# Reshaping a nanobody against a nuclear transport factor 2 family protein

The target is a nuclear transport factor 2 family protein from Bacteroidota, or possibly one domain of it: MIKLKRSYINCFAVVMLIFLARCQPAADEPSYNAQNDQAAVQAILSVLDDNDASLDRKLEIWVDDLVHMAPGYPANTDKDALRRHLEEQKTYGYSDMRHEIIELDSYPDLVLMRGRVIGTFYPANQNAPVAFRTNNLFVFRRLEDNSLKIWKVIFNQSGK

The starting binder is a nanobody of 113 residues: DVQLQASGGGSVQAGGSLRLSCVASQNVSSFFAVGWYRQVPGSQRERVALIYWMFNIYAGSVEGRFTISRDNAKNSIYLQMNNLKPEDSAVYYCRADRGESYWGQGTQVTVSS

In silico complex, binder last:
């Protein structure tokens, strides 16, 4: 359930007054809740897991001033850098993976999400598939319309 | 300009071991992927082993016998080859990728039965 910005003034029941004054609702600040944020985050993660999603679709879920920190690589800090990274990845194979939400903390301006990936990498050139797991920490920025986009991510191999 | 220098080839009896080395003129960590390929005369080069992201990936014919590794402090990539077979005989090339592919010169491995 998404909370909407309050747009009226308090009407006190001062109301005990002889003539009713027309009350205007006080404006509610847009609010967040963890349940709606979990659903929004899950939708974003499903785009990352969708091998049929276009590169443009996979990039549009990020903010422009992103930070993407993959193990073994320099950080990617803009969409052009991330696009080049993802394009080069395609030459090595593809992954069948699923992001899982482990912990999620909602704030007015961001969402923190600790996650896990379980997947299988299918190398190009028909090498044997490789199972993998990662620990992931995502920071999502909350935009003015209350939508979320990925701002920062870091991940590492989580062992066996 | 990236330069790769491969070494460590030689002749060995079947069942033996060799370790190939490849020294890069730049930080090995600056490459998107690093690996070893091999070629016999009249055939295309084939990938033997690759380090990509967090994966060590092997051709099926060498899995369990060969181990790829890297040492960032020495700007080096290694291929430990154990339990060598005559069909492993080839010229071995190291390769590093960063938008373009860079190749070392070959080093000959000969495994006699």
């Amino acid at each position: 359930m998404i909370k909407l910005k309050r747009s009226y003034i308090n009407c006190f029941a001062v109301v005990m007054l002889i003539f009713l004054a027309r009350c205007q609702p006080a404006a509610d600040e847009p609010s967040y809740n963890a349940q709606n944020d979990q659903a929004a985050v899950q939708a974003i993660l499903s785009v990352l897991d969708d091998n049929d999603a276009s590169l443009d679709r996979k990039l549009e879920i990020w903010v422009d001033d992103l930070v993407h920190m993959a193990p073994g690589y320099p950080a990617n800090t803009d969409k052009d850098a991330l696009r080049r990274h993802l394009e080069e990845q395609k030459t090595y194979g593809y992954s069948d993976m699923r992001h899982e939400i482990i912990e999620l903390d909602s704030y007015p301006d961001l969402v923190l999400m600790r996650g896990r990936v379980i997947g299988t990498f299918y190398p190009a050139n028909q090498n044997a598939p490789v199972a993998f797991r990662t620990n992931n920490l995502f920071v999502f920025r909350r935009l003015e319309d209350n939508s979320l986009k990925i701002w920062k991510v870091i991940f590492n191999q989580s062992g066996k | 300009d990236v330069q790769l220098q491969a070494s460590g080839g030689g002749s060995v009896q079947a069942g033996g071991s060799l370790r190939l080395s490849c020294v890069a003129s730049q930080n090995v960590s600056s490459f998107f992927a690093v690996g070893w390929y091999r070629q016999v005369p009249g055939s295309q080069r084939e990938r033997v082993a690759l380090i990509y992201w967090m994966f060590n990936i092997y051709a099926g014919s060498v899995e369990g016998r060969f181990t790829i590794s890297r040492d960032n402090a020495k700007n080096s990539i290694y291929l430990q080859m154990n339990n060598l077979k005559p069909e492993d005989s080839a010229v071995y090339y190291c390769r590093a990728d960063r938008g373009e592919s860079y190749w070392g010169q070959g080093t000959q491995v000969t495994v006699s039965s």

The site on the target is rich in aromatic side chains. His85, Glu88, Gln89 and Tyr92 form its helical part. Strands supply a largely hydrophobic surface that includes Phe121, Pro123, Val130, Phe132 and Phe155, while loops contribute the stretch from Ala70 to Pro74, plus Asn125 and Asn127. The nanobody meets this site with all three of its binding loops, CDR1, CDR2 and CDR3. Its residues are numbered sequentially, without an antibody numbering scheme.

Every structure and every shift in binding described here is computed, not measured. Each variant is built from, and compared with, the parent sequence, meaning the best design up to that point.

## p.Met54Trp

The predicted effect of p.Met54Trp on binding is essentially none. In CDR2, Met54 rests against the target's Phe132, Thr134 and Gln157, and tryptophan reaches the same residues. Its binder neighbour Trp53, meanwhile, loses contact with target Pro71 and Phe132. The larger ring finds no new partner, and methionine stays.

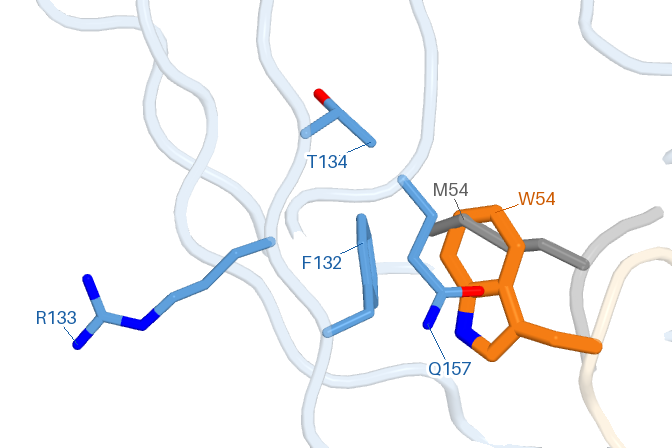
The p.Met54Trp change, with the old side chain in gray, the new one in orange and target residues, including Phe132, Thr134 and Gln157, in blue. Dashes in these pictures mark polar contacts in a single prediction; some don't hold up in repeat predictions, and the text doesn't count them.

## p.Tyr52Phe and p.Trp53Ile

Modelled engagement of the target intensifies with p.Tyr52Phe and p.Trp53Ile, and this variant becomes the parent sequence. Without its hydroxyl, CDR2 residue 52 gives up target Gln89 but keeps its ring against Tyr92 and Phe121. The binder's Ile53 trades target Phe132 for Gln89, while retaining Pro71, Phe155 and both the packing and the backbone hydrogen bond with Tyr73.

Binder Met54 also loses target Thr134, and binder Phe55 loses Val130. The gain may therefore reflect a more comfortable fit, although neither change can claim it alone.

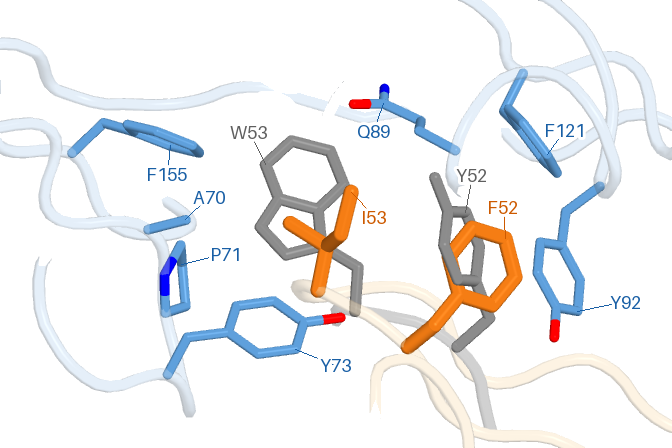
The p.Tyr52Phe and p.Trp53Ile changes among target Pro71, Tyr73, Gln89, Tyr92, Phe121 and Phe155.

## p.Ser29Asn and p.Ala33Leu

Consider p.Ser29Asn with p.Ala33Leu. Relative to the parent sequence, predicted affinity is sharply lowered, and both are dropped. In the parent's CDR1, Ser29 lies against target Pro74 and Ala33 against target Tyr92. The variant cannot be placed reliably on the target, so its contacts are unknown. Both side chains grow, and one possibility is that leucine needs more room than the Tyr92 ring leaves it.

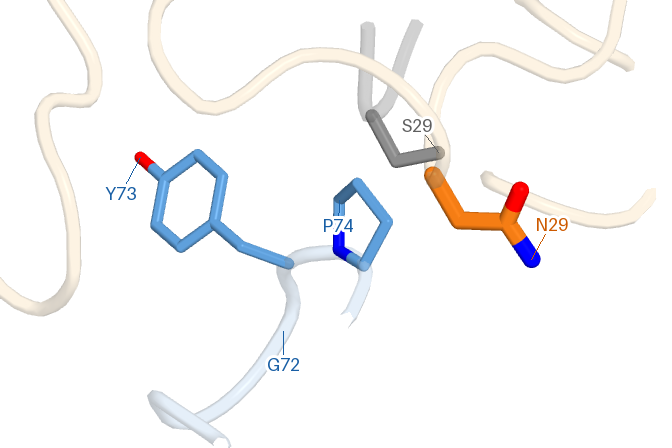
The p.Ser29Asn change beside target Gly72, Tyr73 and Pro74.

## p.Ile53Thr and p.Phe55Ile

With p.Ile53Thr and p.Phe55Ile, computed binding goes down steeply, so the parent sequence stands. There, Ile53 touches target Pro71, Tyr73, Gln89 and Phe155, and Phe55 meets target Phe121 and Phe132. No dependable bound structure emerges for the variant. Threonine is smaller and more polar than isoleucine, and isoleucine lacks phenylalanine's flat face, so the pair plausibly erodes the hydrophobic surface of CDR2.

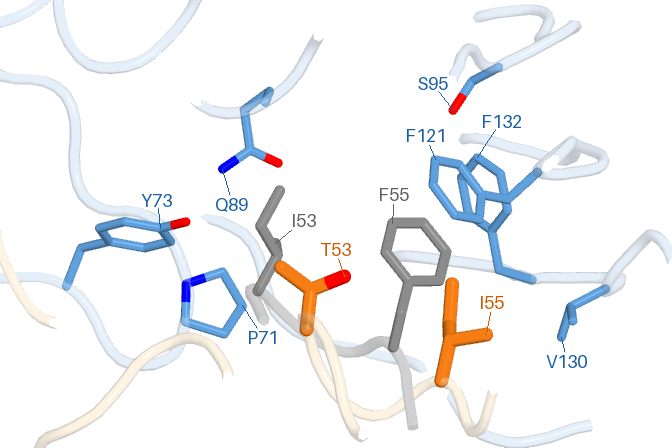
The p.Ile53Thr and p.Phe55Ile changes with target Pro71, Tyr73, Gln89, Phe121 and Phe132.

## p.Ser29Asn, p.Ala33Leu, p.Leu50Asp and p.Ala59His

For p.Ser29Asn, p.Ala33Leu, p.Leu50Asp and p.Ala59His together, the prediction is a large decrease in binding. The earlier CDR1 pair returns with changes at two CDR2 positions: Leu50, which leans on target Tyr92, and Ala59, which only grazes target Asn127. Again the binding geometry is uncertain. Aspartate would put a charge where a hydrocarbon meets an aromatic ring, but the CDR1 pair fares badly even without it. Nothing is kept.

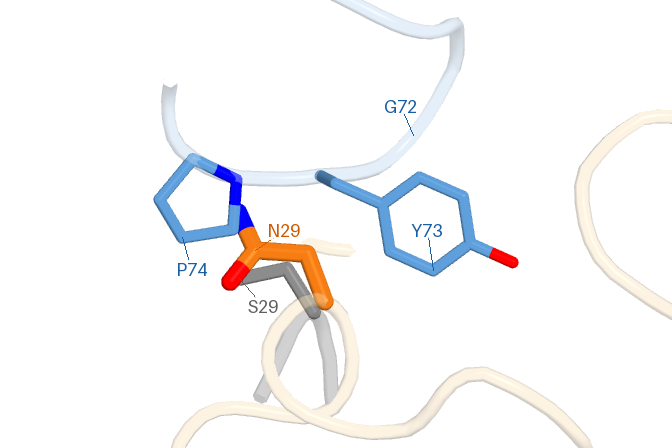
The p.Ser29Asn change near target Gly72, Tyr73 and Pro74, with the variant laid onto the earlier design's pose.

## p.Ala33Gly

Predicted engagement of the target by the p.Ala33Gly variant strengthens, making it the new parent sequence. Removing the methyl group leaves this CDR1 residue only brushing target Tyr92, and binder Ile57 loses its contact with target Phe121. These losses do not explain a gain. Glycine may relieve crowding or let the backbone settle differently, which would also fit the poor showing of the variants with leucine here.

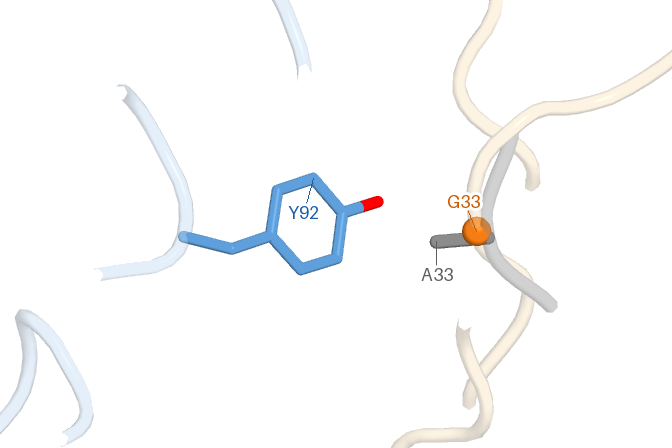
The p.Ala33Gly change next to target Tyr92.

## p.Phe55Tyr and p.Arg98Pro

Take p.Phe55Tyr with p.Arg98Pro. Expected affinity falls far below that of the parent sequence, and neither is retained. The binder's Tyr55 still meets target Phe121 and Phe132 and adds a hydrogen bond to Ser95. In CDR3, Pro98 sits against target Glu88, which arginine hardly reaches.

However, binder Gly99 loses its backbone hydrogen bond to Glu88, perhaps because proline constrains the loop. Binder Arg47 and Ile53 also stop packing against target Asn125 and Pro71, respectively. New local contacts can come with costs across the interface.

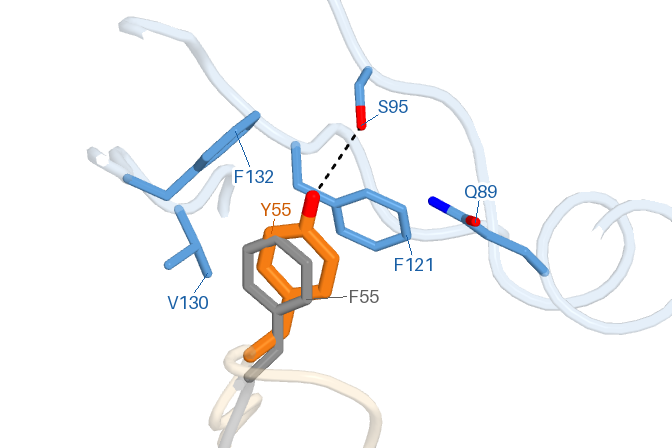
The p.Phe55Tyr change with target Ser95, Phe121, Val130 and Phe132.

## p.Ala59Asp

With p.Ala59Asp, predicted binding stays about where it is. Alanine and aspartate both just skim target Asn127, so this edge of CDR2 seems to accept a negative charge without profiting from it. The parent sequence keeps alanine.

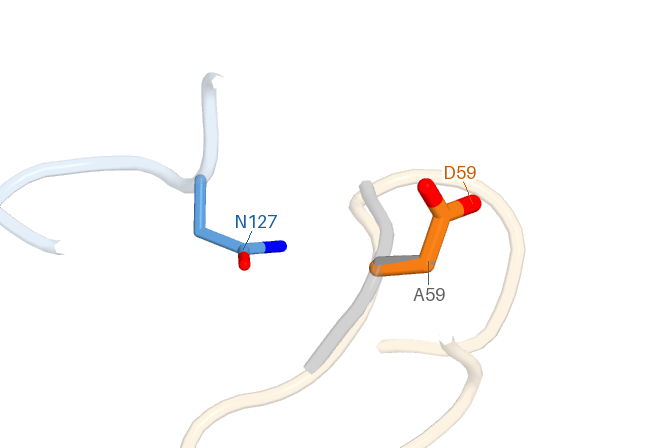
The p.Ala59Asp change beside target Asn127.

## p.Val28Ile, p.Ser29Pro, p.Ile53Tyr and p.Ala59Asp

The computed effect of p.Val28Ile, p.Ser29Pro, p.Ile53Tyr and p.Ala59Asp is an increase in binding, and all four enter the parent sequence. The binder's Tyr53 keeps isoleucine's contacts, extends to target Ala70 and His85, and forms hydrogen bonds with His85 and Gln89. Tyrosine suits such mixed surroundings, offering a ring to the hydrophobic residues and a hydroxyl to the polar ones.

In CDR1, Pro29 settles against target Pro74, which serine only brushes in the preceding parent. Binder residue 28 has no lasting target contact before or after, residue 59 remains peripheral, and Met54 loses target Phe132. Tyr53 is the most visible explanation for the gain, but its contribution is not isolated.

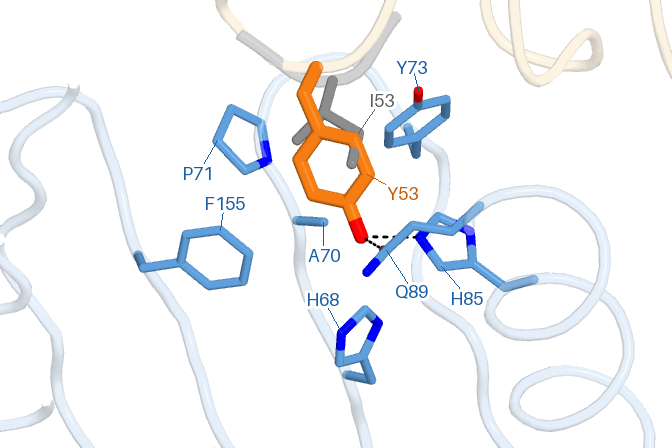
The p.Ile53Tyr change among target Ala70, Pro71, Tyr73, His85, Gln89 and Phe155.

## p.Phe31Leu

Modelled engagement of the target wanes with p.Phe31Leu, so phenylalanine stays. Either side chain at this CDR1 position makes only glancing contact with target Tyr73, which leaves the loss unexplained. The ring may help support the shape of the nanobody's own loop.

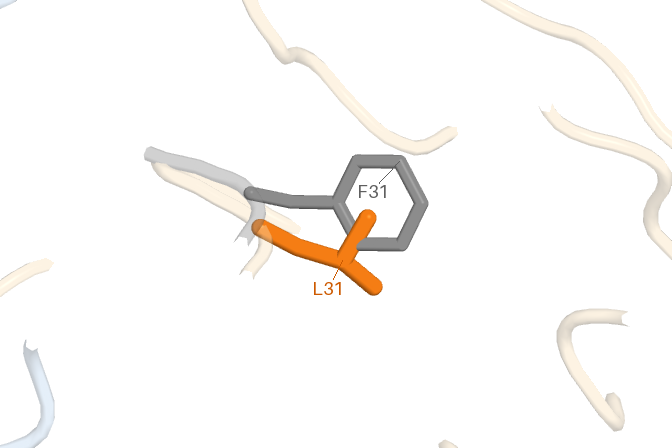
The p.Phe31Leu change, with no target residue close enough to be drawn.

## p.Pro29Glu, p.Phe52Glu, p.Tyr53Val and p.Phe55Leu

Consider p.Pro29Glu, p.Phe52Glu, p.Tyr53Val and p.Phe55Leu. Predicted affinity is greatly lowered, and the set is discarded. With no trustworthy complex to inspect, the parent's contacts are the only guide. Glutamates replace side chains that rest on target Pro74, Tyr92 and Phe121. Valine cannot reproduce the hydrogen bonds to target His85 and Gln89, and leucine offers no ring to Phe121 and Phe132. Any of these could contribute.

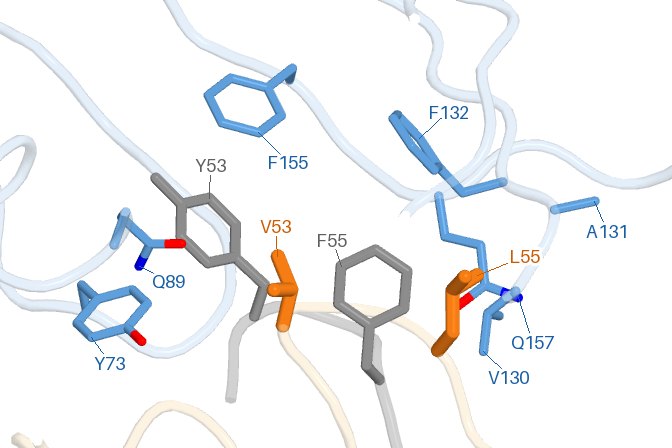
The p.Tyr53Val and p.Phe55Leu changes with target Tyr73, Gln89, Val130, Phe132 and Phe155.

## p.Leu50Ser, p.Tyr53Pro, p.Asp59Asn and p.Arg98Asn

With p.Leu50Ser, p.Tyr53Pro, p.Asp59Asn and p.Arg98Asn, expected binding goes down a long way, and the parent sequence is unchanged. The bound arrangement is unresolved. Binder residues 59 and 98 scarcely touch the target in the parent, so suspicion falls on the other two. Serine removes hydrophobic bulk from beside target Tyr92, while proline removes the Tyr53 ring and restricts a backbone that hydrogen bonds to target Tyr73.

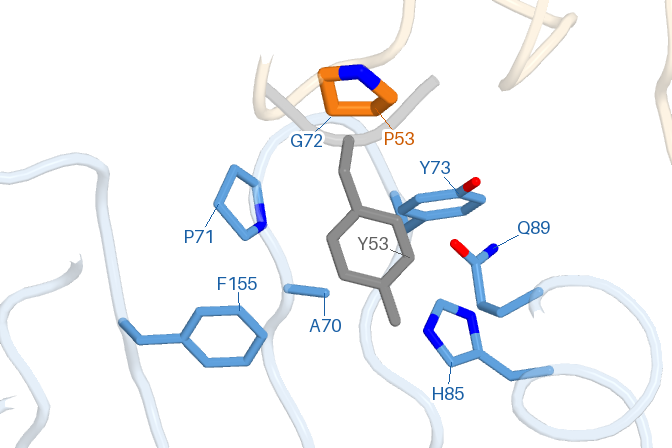
The p.Tyr53Pro change with target Pro71, Tyr73, His85, Gln89 and Phe155.

## p.Phe52Tyr

For p.Phe52Tyr, the prediction is a decrease in binding, and phenylalanine remains. The restored tyrosine still lies against target Tyr92 and Phe121, but the binder's adjacent Tyr53 loses its hydrogen bond to target Gln89. A new hydrogen bond from framework Arg47 to the backbone of target Ala124 apparently does not compensate. This single change isolates the hydroxyl as unfavorable in this parent, possibly because it disturbs the polar contacts next door.

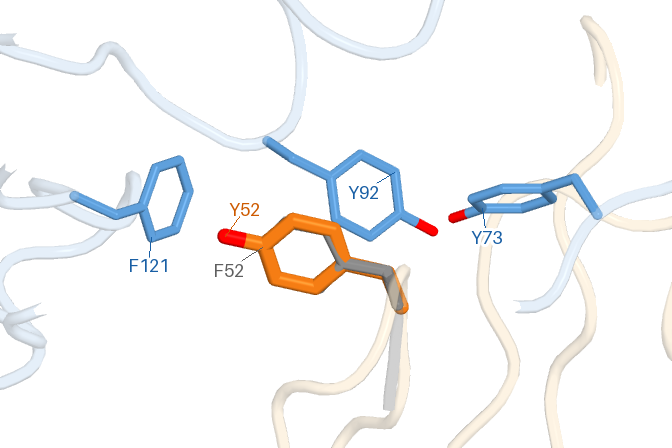
The p.Phe52Tyr change beside target Tyr73, Tyr92 and Phe121.

## p.Phe32Tyr and p.Arg98Met

Computed engagement of the target weakens drastically with p.Phe32Tyr and p.Arg98Met, and both are set aside. In CDR1, Phe32 spans target Tyr73, His85, Glu88, Gln89 and Tyr92. Tyrosine keeps the backbone hydrogen bond to Tyr73 but lets go of Gln89 and Tyr92, and binder Tyr53 loses its hydrogen bonds to His85 and Gln89. In CDR3, Met98 lacks even arginine's faint contact with target Glu88.

There are gains too: binder Arg47 hydrogen bonds to target Asn125, binder Phe52 and Met54 reach Gln89 and Phe132, respectively, and binder Asp97 no longer sits near the like charge of Glu88. Disruption along the helix probably outweighs them, though the two changes cannot be separated.

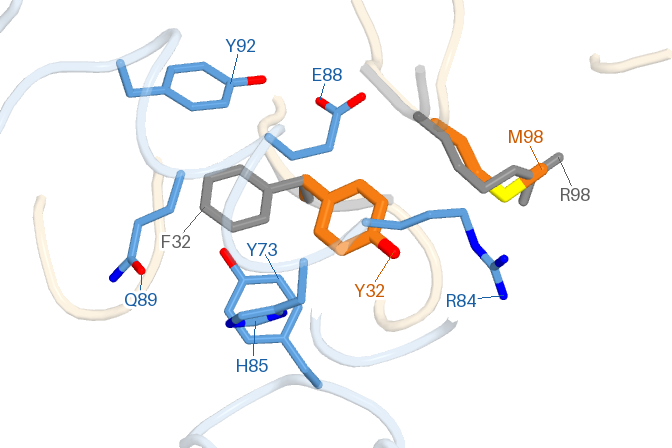
The p.Phe32Tyr and p.Arg98Met changes with target Tyr73, His85, Glu88, Gln89 and Tyr92.

## p.Phe31Ala

Take p.Phe31Ala. Relative to the parent sequence, modelled affinity is lowered, and the change is dropped. Alanine grazes target Tyr73 much as phenylalanine does, and binder Asp97 is no longer close to target Glu88, which should if anything help. As with leucine, the contacts offer no explanation, and a structural role for the ring remains plausible.

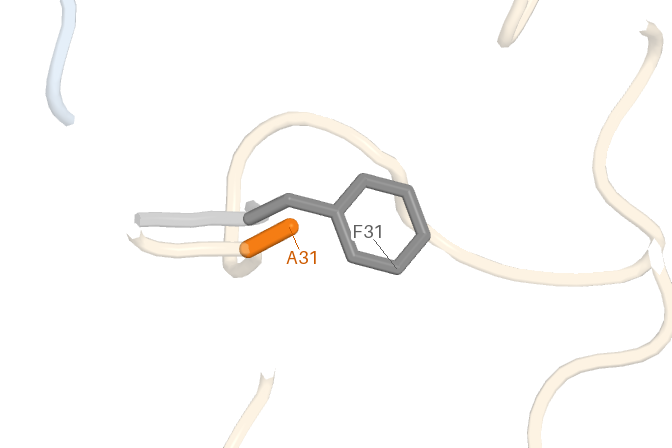
The p.Phe31Ala change, with no target residue near enough to show.

## p.Phe52Tyr and p.Phe55Trp

With p.Phe52Tyr and p.Phe55Trp, predicted binding goes down sharply, so neither is adopted. Both CDR2 positions keep their target partners: Tyr92 and Phe121 for residue 52, and Phe121, Val130 and Phe132 for residue 55. Binder Met54 gains target Thr134, but Tyr53 again loses its hydrogen bond to target Gln89. The drop exceeds that for p.Phe52Tyr alone, suggesting that the bulkier tryptophan adds a cost despite touching the same residues.

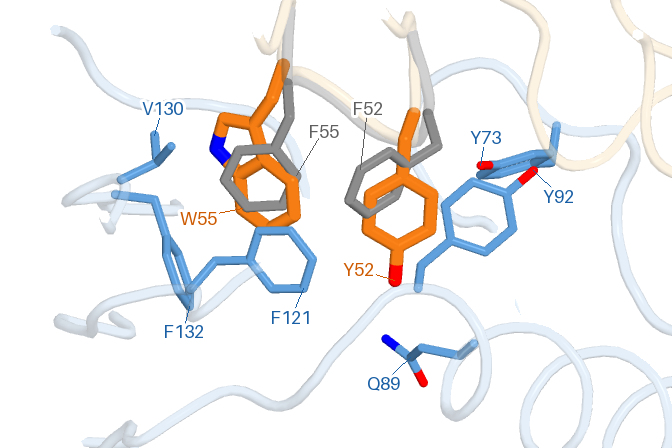
The p.Phe52Tyr and p.Phe55Trp changes with target Gln89, Tyr92, Phe121, Val130 and Phe132.

## p.Gly33Leu, p.Phe55Tyr, p.Arg98Gly and p.Gly99Asp

The predicted effect of p.Gly33Leu, p.Phe55Tyr, p.Arg98Gly and p.Gly99Asp is a large decrease in binding, and the parent sequence holds. The variant has no reliable placement, so explanations are tentative. Leucine may crowd target Tyr92, and tyrosine brings a hydroxyl to the hydrophobic patch around target Phe121. In CDR3, glycine may loosen the loop, while Asp99 puts a negative charge where the parent's backbone bonds to the target's negative Glu88.

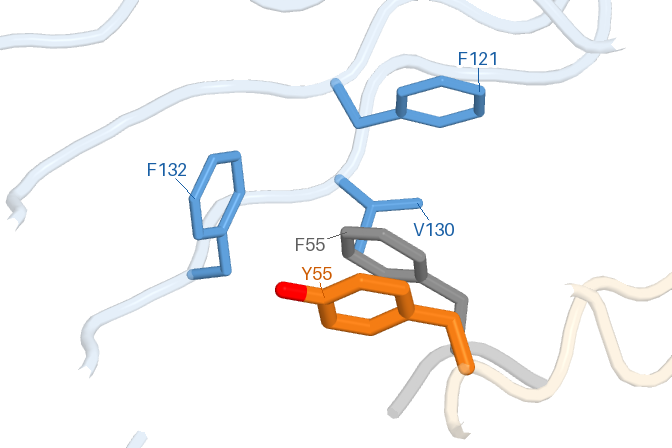
The p.Phe55Tyr change near target Phe121, Val130 and Phe132, with the variant laid onto the earlier design's pose.

## The final design

The best design overall is the variant that introduces p.Val28Ile, p.Ser29Pro, p.Ile53Tyr and p.Ala59Asp: DVQLQASGGGSVQAGGSLRLSCVASQNIPSFFGVGWYRQVPGSQRERVALIFYMFNIYDGSVEGRFTISRDNAKNSIYLQMNNLKPEDSAVYYCRADRGESYWGQGTQVTVSS

Relative to the starting nanobody, it carries p.Val28Ile, p.Ser29Pro, p.Ala33Gly, p.Tyr52Phe, p.Trp53Tyr and p.Ala59Asp. It is predicted to bind far better than the start, and its interface is modelled with confidence.

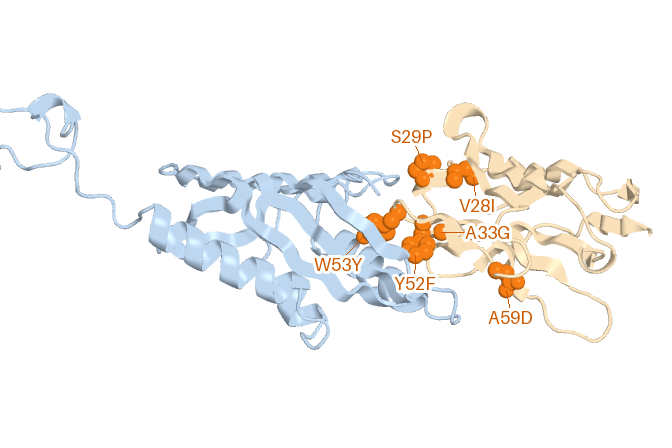
The whole final complex, with the target in pale blue, the binder in pale orange and the side chains that differ from the start as orange spheres.

## What this target wants from a binder

The predictions favor an aromatic core at binder positions 32, 52, 53 and 55, with selective use of hydroxyls. Tyrosine suits position 53, where it can hydrogen bond to target His85 and Gln89. Phenylalanine is favored at 52, against target Tyr92 and Phe121. It also looks preferable at 32, along the helix, and at 55, on the hydrophobic strands, although those positions change only in combination with others.

Around that core, the predictions favor glycine at binder position 33 and phenylalanine at 31, even though both hardly touch the target. The best design also sets Pro29 against target Pro74 and both Leu50 and Asp97 against target Tyr92, with backbone hydrogen bonds from Tyr58 to target Asn127 and from Gly99 to target Glu88. Binder position 59 accepts alanine or aspartate about equally.

On the less certain evidence of combined changes, the predictions argue against bulk at binder position 33, charged or small polar residues in the hydrophobic part of CDR2, and CDR3 changes that endanger the backbone bond to target Glu88.